User: The target is a cupin domain-containing protein from Bacteroidota, possibly just one domain of it.

Target sequence: MKTLLISYAILASSLSGQLFAQHEHAATSSSPMKVSRTIILQQLLAEKGIDNREGQMLIVDYPPNSSSPAHRHPCPTFGYILEGEIESVFEGKTHVYKKGDSFYEFTNGLHSSARNTSSTVPAKLLVFFLAEPGKPTSVPEK

Starting nanobody: QVQLQESGGGLVQAGGSLRLSCAASGSIVAGEYMGWYRQAPGKQREFVAISQDDITKYAGSVKGRFTISRDNAKNTVYLQMNSLEPEDTAVYYCNVFLNSKEYWGQGTQVTVSA

Folding the sequences together gives this model.
Amino acid sequence: MKTLLISYAILASSLSGQLFAQHEHAATSSSPMKVSRTIILQQLLAEKGIDNREGQMLIVDYPPNSSSPAHRHPCPTFGYILEGEIESVFEGKTHVYKKGDSFYEFTNGLHSSARNTSSTVPAKLLVFFLAEPGKPTSVPEK
Amino acid sequence: QVQLQESGGGLVQAGGSLRLSCAASGSIVAGEYMGWYRQAPGKQREFVAISQDDITKYAGSVKGRFTISRDNAKNTVYLQMNSLEPEDTAVYYCNVFLNSKEYWGQGTQVTVSA
């Protein structure tokens, strides 16, 4: 199941009287926007030794002050930072990745935190999964 | 903008066959990622069959009974379902990945009676 999910959370912090904020969807107040993911490539693999996999590449956008909830990837995961910085806690270890950095996360490791700590600069990363065909690539941690 | 329309669902007795079709409005390029998923009542949507280029993959529960195919000239993907079992009862959804966007049909009901 590959579903593109786009979610917004808009909170108004000082909204008395503002025309753009009277319905809460046009407010000028800052609120965290949610992390978004865009799959840019899906490729079934049929090569010796990897014919039970598919490659999935995606762009993950972290707006200012955004974070991903705790999760696991049931597949090998490779990342590259295109813009900004991401603070990541993987298997209890904290890393700050900056533009130009790359990383690897082994299958089913706990990604307990991934967040953009900047209040002004968006972060963007390229992610590659070596996934099982047709299966989810991210599973929420309970 | 791609719109997908599934057809070919219905009621069939166990052991029977059905062929599902998914017609796309708009161009589907040869080699695009295309597939069938299904969702039974109260269950999560699950993978059935997917195809890209000359490569096909099947869920273990349908391998050997179901065959995905496509006709690019007609912008249509098919799912031939043989040896149907009551456990195959579900809404079947067509899925296409095209130009970095994922498209889903509205689904077609398949019901397999004992």

Where is the site?

Model: It centers on the target's strand from T38 to L44, with nearby A46, E54, P133 and G134. Numbering is sequential along each chain, not an antibody scheme. All structures and binding effects here come from computational prediction, not laboratory measurement.

User: What about the binder edits Y33L, Q52Y and E102Y? Y33 packs against target Q42, L44 and E54, hydrogen-bonding to E54. Q52 hydrogen-bonds to target Q43 and the backbone of Q42 and L44. E102 has no stable contact.

Model: This variant is predicted to be strongly deleterious, with no reliable pose. Leucine and tyrosine probably cannot reproduce those hydrogen bonds. The start remains the running best.

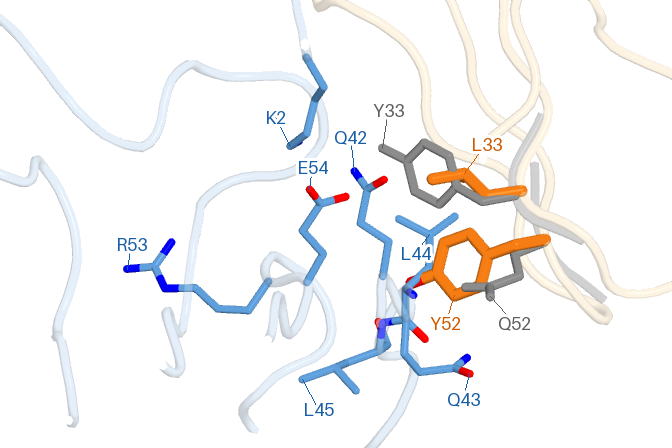
Q52Y and Y33L, overlaid on the starting pose near target Q42, Q43, L44 and E54, with old side chains gray, new ones orange and target residues blue. These views use one predicted model apiece and draw its polar contacts as dashes; the text counts only contacts that most of the models share.

User: And Y33A, D53R and F97W? Besides Y33, these replace D53 in CDR2, which grazes target Q43, and F97 in CDR3, which rests on target I39, I40 and L41.

Model: The prediction is strongly deleterious, and the placement is uncertain. Alanine may leave a gap, while tryptophan may crowd the strand.

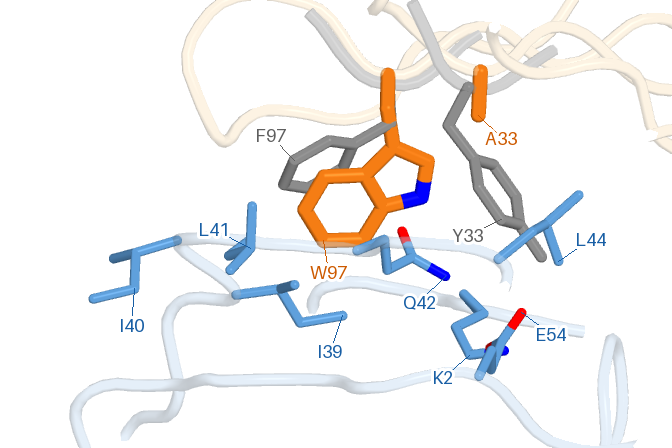
F97W and Y33A near target I39, L41, Q42 and E54.

User: How do D53S and S100V fare? D53 brushes target Q43, and S100 in CDR3 brushes target T38, I39 and I40.

Model: They are predicted to be deleterious, and no dependable pose emerges. Such faint contacts do not explain the loss.

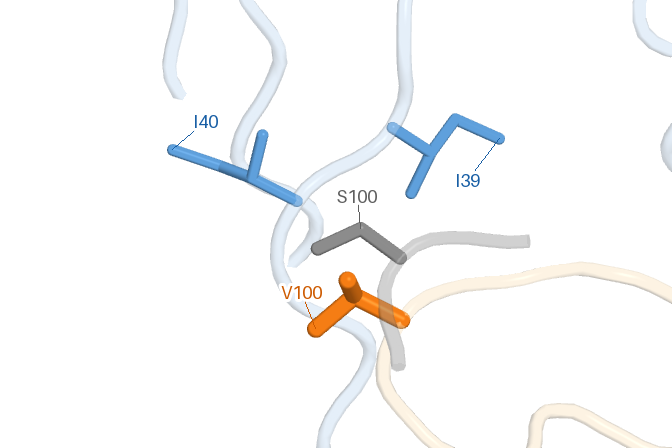
S100V beside target I39 and I40.

User: What if those two lightly touching residues change through D53E and S100G, with E102D at a position lacking steady contact?

Model: A strongly deleterious effect is predicted, without a credible pose. Glycine might loosen CDR3, but the contacts offer no clear cause.

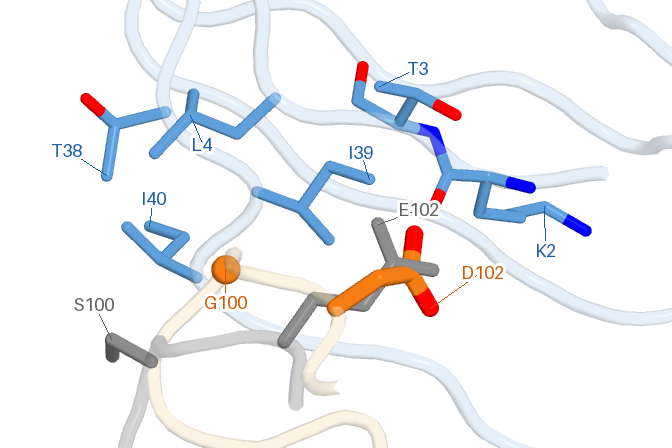
E102D and S100G near target T38, I39 and I40.

User: What of D53A, at the edge of target Q43, with F97Y, on target I39 to L41?

Model: The pair is predicted to be strongly deleterious, leaving the pose unresolved. A hydroxyl could be costly to bury against that greasy stretch, though D53A may contribute.

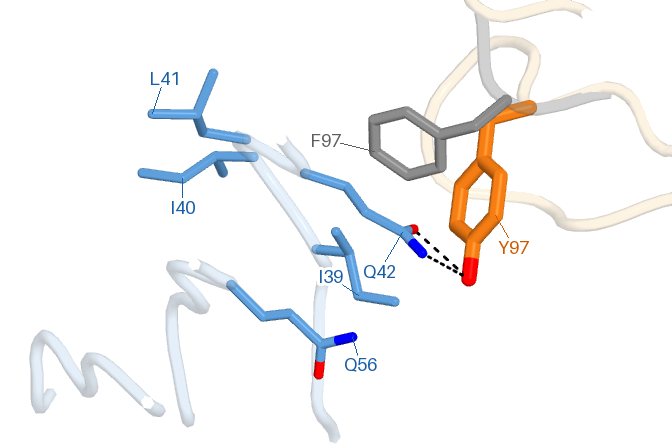
F97Y beside target I39, I40, L41 and Q42.

User: How about Y33F, I55Y and F97Y? Y33 bonds to target E54, I55 in CDR2 lies against target L44 and A46, and F97 covers the strand.

Model: Together they are predicted to be strongly deleterious, with no trustworthy placement. Phenylalanine lacks the hydroxyl that bonds to E54, and either new tyrosine might fit poorly.

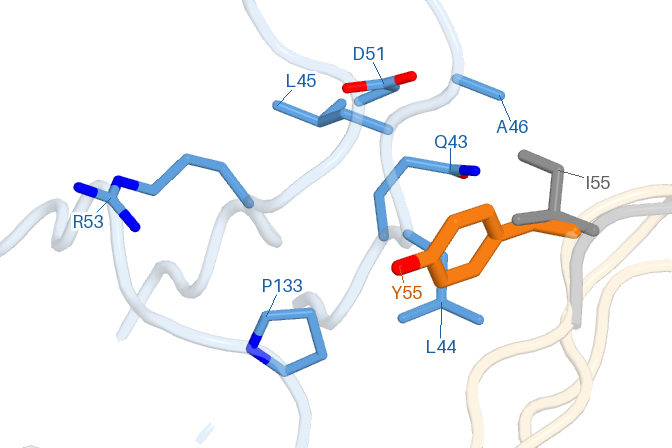
I55Y near target L44, L45 and A46.

User: And I50R with D53S? I50 in CDR2 sits against target L44 and P133, while D53 skims target Q43.

Model: This is predicted to be strongly deleterious, and the model finds no convincing pose. A long, charged arginine plausibly suits those nonpolar neighbors badly.

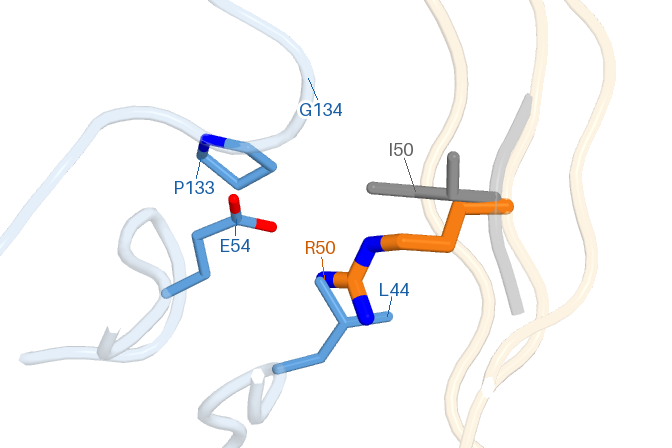
I50R near target L44, E54 and P133.

User: What happens with Q52T, I55L and S100A? Q52 bonds along target Q42 to L44, I55 meets target L44 and A46, and S100 grazes the strand.

Model: The variant is predicted to be strongly deleterious, its pose undetermined. Threonine is probably too short to make glutamine's hydrogen bonds, although the other edits could matter.

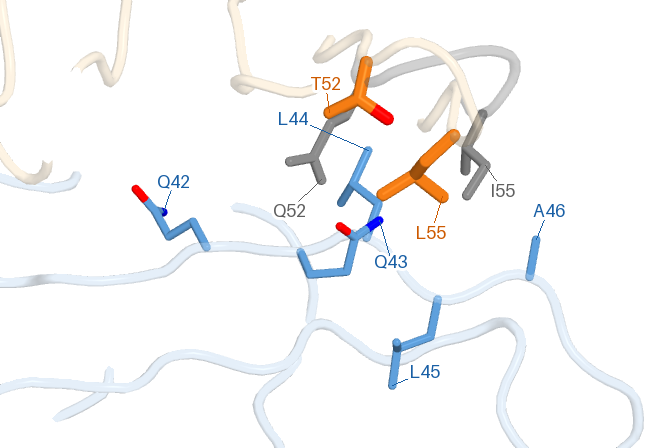
Q52T and I55L near target Q42, Q43, L44 and A46.

User: What about I28N and S100Q? I28 in CDR1 has no stable contact, and S100 only skims target T38 to I40.

Model: These are predicted to be beneficial, and both carry forward into the running best. The pose shifts: binder Q100 packs against target I40, and binder F97 gains target Q42. N28 stays off the interface. Glutamine's reach may help, but neither edit is tested alone.

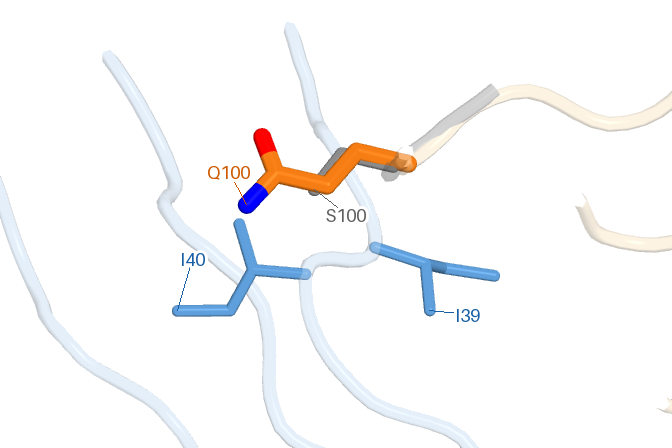
S100Q beside target I39 and I40.

User: How do K57L and Q100V compare? K57 in CDR2 lies on target L44 and P133 and hydrogen-bonds to target D51's backbone. Q100 contacts target I40.

Model: They come out strongly deleterious in the prediction, with no reliable pose. Leucine cannot supply lysine's hydrogen bond, and valine lacks glutamine's reach.

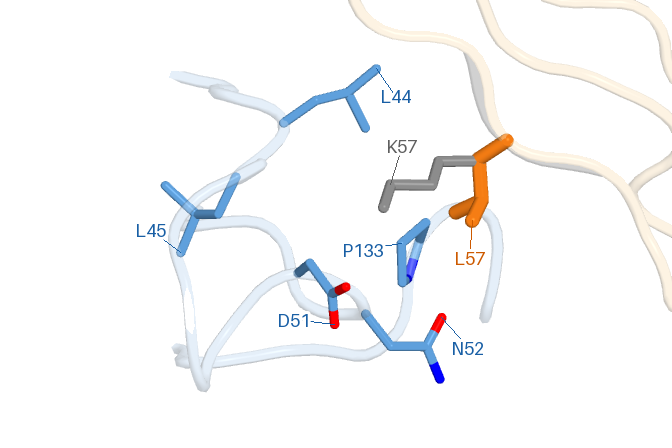
K57L near target L44, D51 and P133.

User: And I50F, S51L and F97L? I50 meets target L44 and P133, S51 brushes target L44, and F97 now covers target I39, L41 and Q42.

Model: The combination is predicted to be strongly deleterious and has no settled placement. Extra bulk may crowd L44, while leucine offers the strand less surface than a ring.

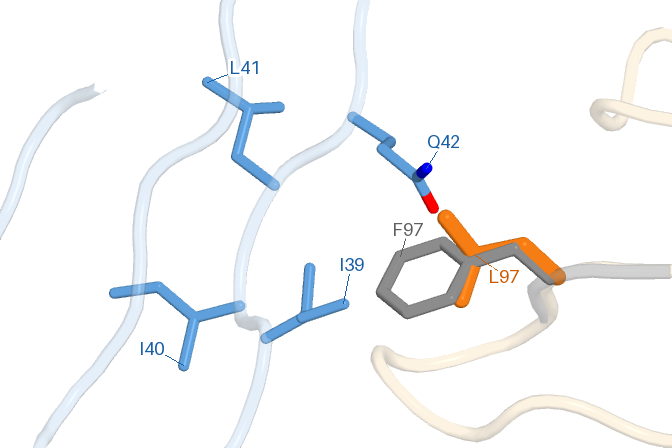
F97L beside target I39, L41 and Q42.

User: What of Y33G, F97Y and Q100Y? Y33 contacts target Q42, L44 and E54, while F97 and Q100 cover target I39 to Q42.

Model: The predicted effect is strongly deleterious, with the pose in doubt. Glycine removes the side chain that holds E54, which may compound any misfit of the tyrosines.

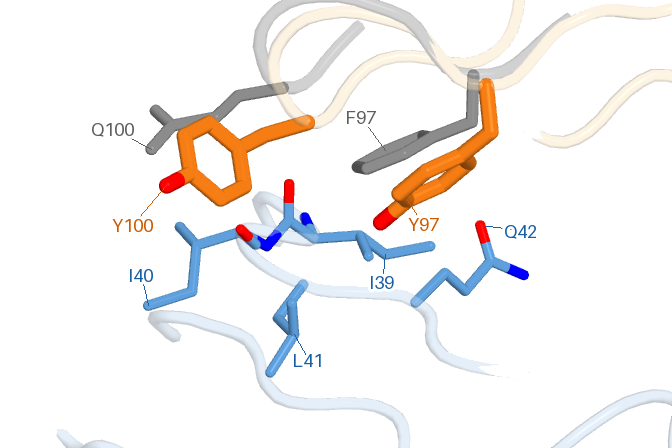
Q100Y and F97Y along target I39 to Q42.

User: How about Y33R, F97R and N99G? Y33 bonds to target E54, F97 lies on target I39, L41 and Q42, and N99 has no steady partner.

Model: This variant is predicted to be deleterious. Binder R33 packs against target Q42 and forms a salt bridge with E54. Binder R97 contacts I39 and Q42 and bonds to I39's backbone, but loses L41. G99 makes no stable contact, and binder K57 loses its bond to target D51. The lost packing and bond may outweigh the new polar contacts.

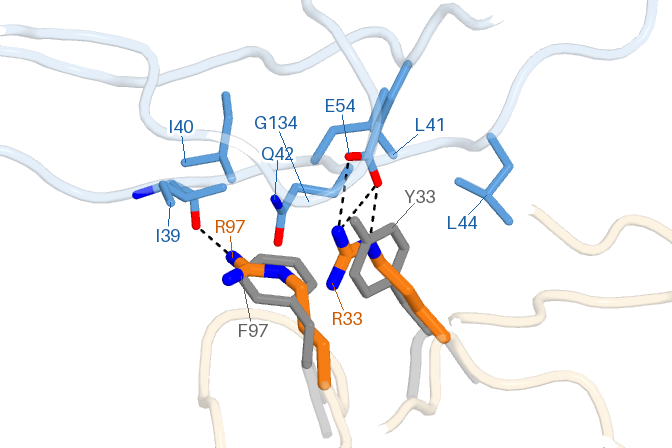
F97R and Y33R near target I39, L41, Q42 and E54.

User: And I50T, I55E and K57R? All three old residues touch target L44. I55 also meets A46, I50 and K57 meet P133, and K57 bonds to D51.

Model: They are predicted to be strongly deleterious, yielding no dependable pose. Added polarity, especially glutamate's charge, probably suits this hydrophobic patch poorly.

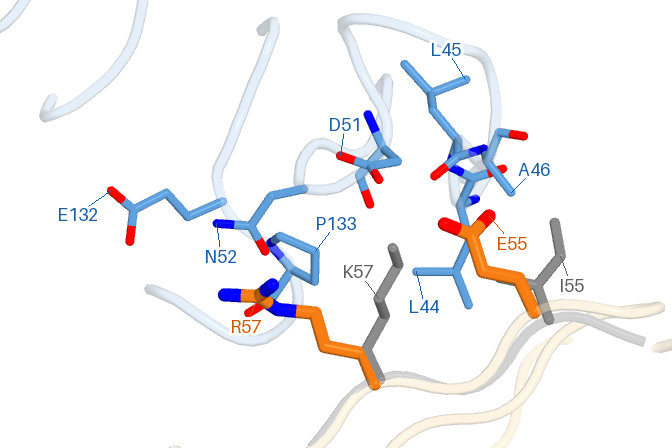
K57R and I55E near target L44, A46, D51 and P133.

User: What about Y33R, I50A and L98F? Y33 touches target Q42, L44 and E54, I50 touches target L44 and P133, and L98 in CDR3 has no stable contact.

Model: The trio is predicted to be beneficial and becomes the running best. Binder R33 keeps Q42, gives up L44 and forms a salt bridge with E54. Binder A50 keeps only L44, and F98 has no steady contact. The charge pairing plausibly helps, this time with F97 intact, though the credit cannot be separated.

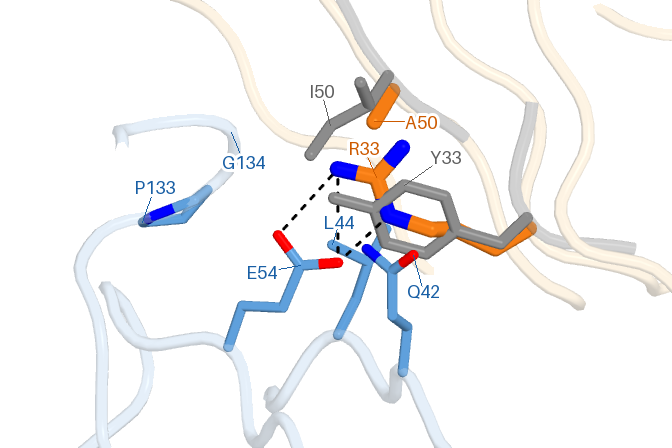
Y33R and I50A near target Q42, L44, E54 and P133.

User: How do R33K, Q52Y and I55F fare? R33 pairs with target E54, Q52 bonds along target Q42 to L44, and I55 contacts target L44 and A46.

Model: A strongly deleterious result is predicted, with no credible placement. Lysine keeps the charge, so suspicion falls more on the lost glutamine bonds and the bulky rings, but nothing isolates them.

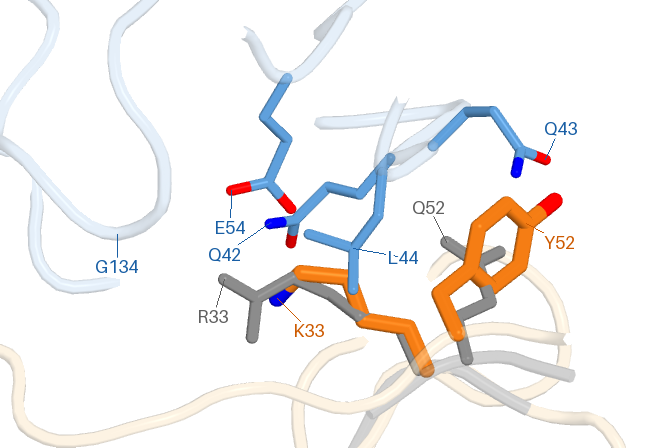
R33K and Q52Y near target Q42, Q43, L44 and E54.

User: And E32K with E102F? E32 in CDR1 has no steady partner, and E102 in CDR3 now grazes target Q42.

Model: The pair is predicted to be beneficial, and both edits join the running best. Binder F102 packs against target I39 and Q42, and binder Q100 gains T38, while F97 loses contact with I40. K32 makes no stable contact. The ring probably covers the strand better than glutamate, though the charge changes could also contribute.

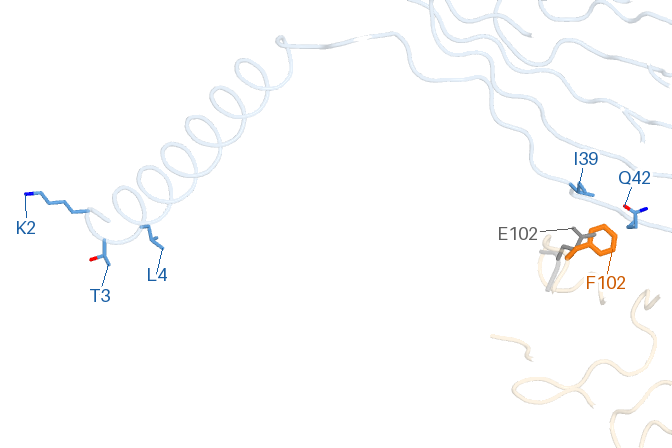
E102F beside target I39 and Q42.

User: What about A30S and F102E? A30 in CDR1 has no stable contact, and F102 rests on target I39 and Q42.

Model: These are predicted to be deleterious. Binder E102 merely brushes Q42, binder Q100 loses T38, and S30 stays clear of the target. Since K32 is still present, this supports a role for the ring at 102, although A30S accompanies the reversal.

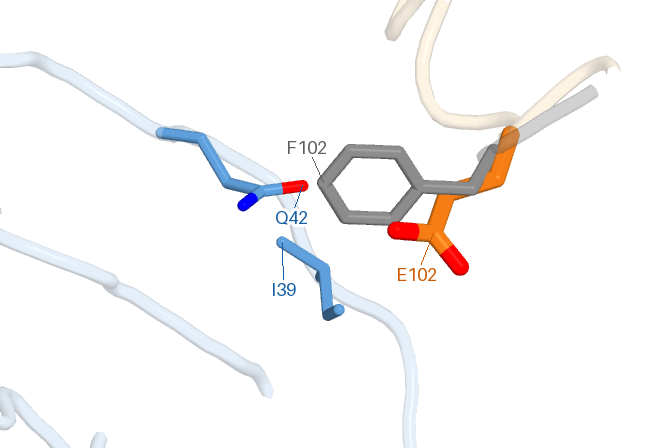
F102E beside target I39 and Q42.

User: Which design is best overall?

Model: The one carrying I28N, E32K, Y33R, I50A, L98F, S100Q and E102F. It is predicted to bind far better than the start, with moderate confidence in its interface.

Final sequence: QVQLQESGGGLVQAGGSLRLSCAASGSNVAGKRMGWYRQAPGKQREFVAASQDDITKYAGSVKGRFTISRDNAKNTVYLQMNSLEPEDTAVYYCNVFFNQKFYWGQGTQVTVSA

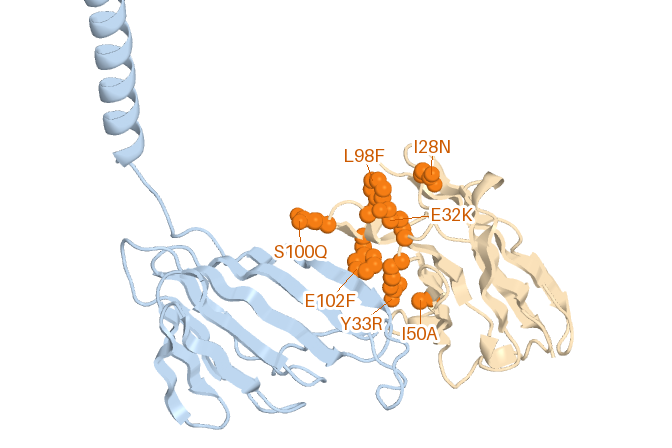
The final complex, with the target pale blue, the binder pale orange and side chains that differ from the start as orange spheres.

User: What does this target want from a binder?

Model: The predictions favor covering the target's T38 to Q42 stretch with CDR3: phenylalanines at binder positions 97 and 102, and a long glutamine at 100. They favor arginine at binder 33 to pair with target E54, and glutamine at binder 52 to hydrogen-bond with target Q43 and the neighboring backbone.

Around target L44 and A46, they favor compact nonpolar side chains, here binder A50 and I55. Binder K57 adds packing on L44 and P133 and a backbone hydrogen bond, to target L45 in the final model. The framework's Y37 and F47 rest against target G134.

They disfavor replacing binder Q52 or F97, adding bulk or charge at 50 and 55, and leaving 33 unable to bond with E54. Every variant changes several residues, so these preferences are inferences from combined edits.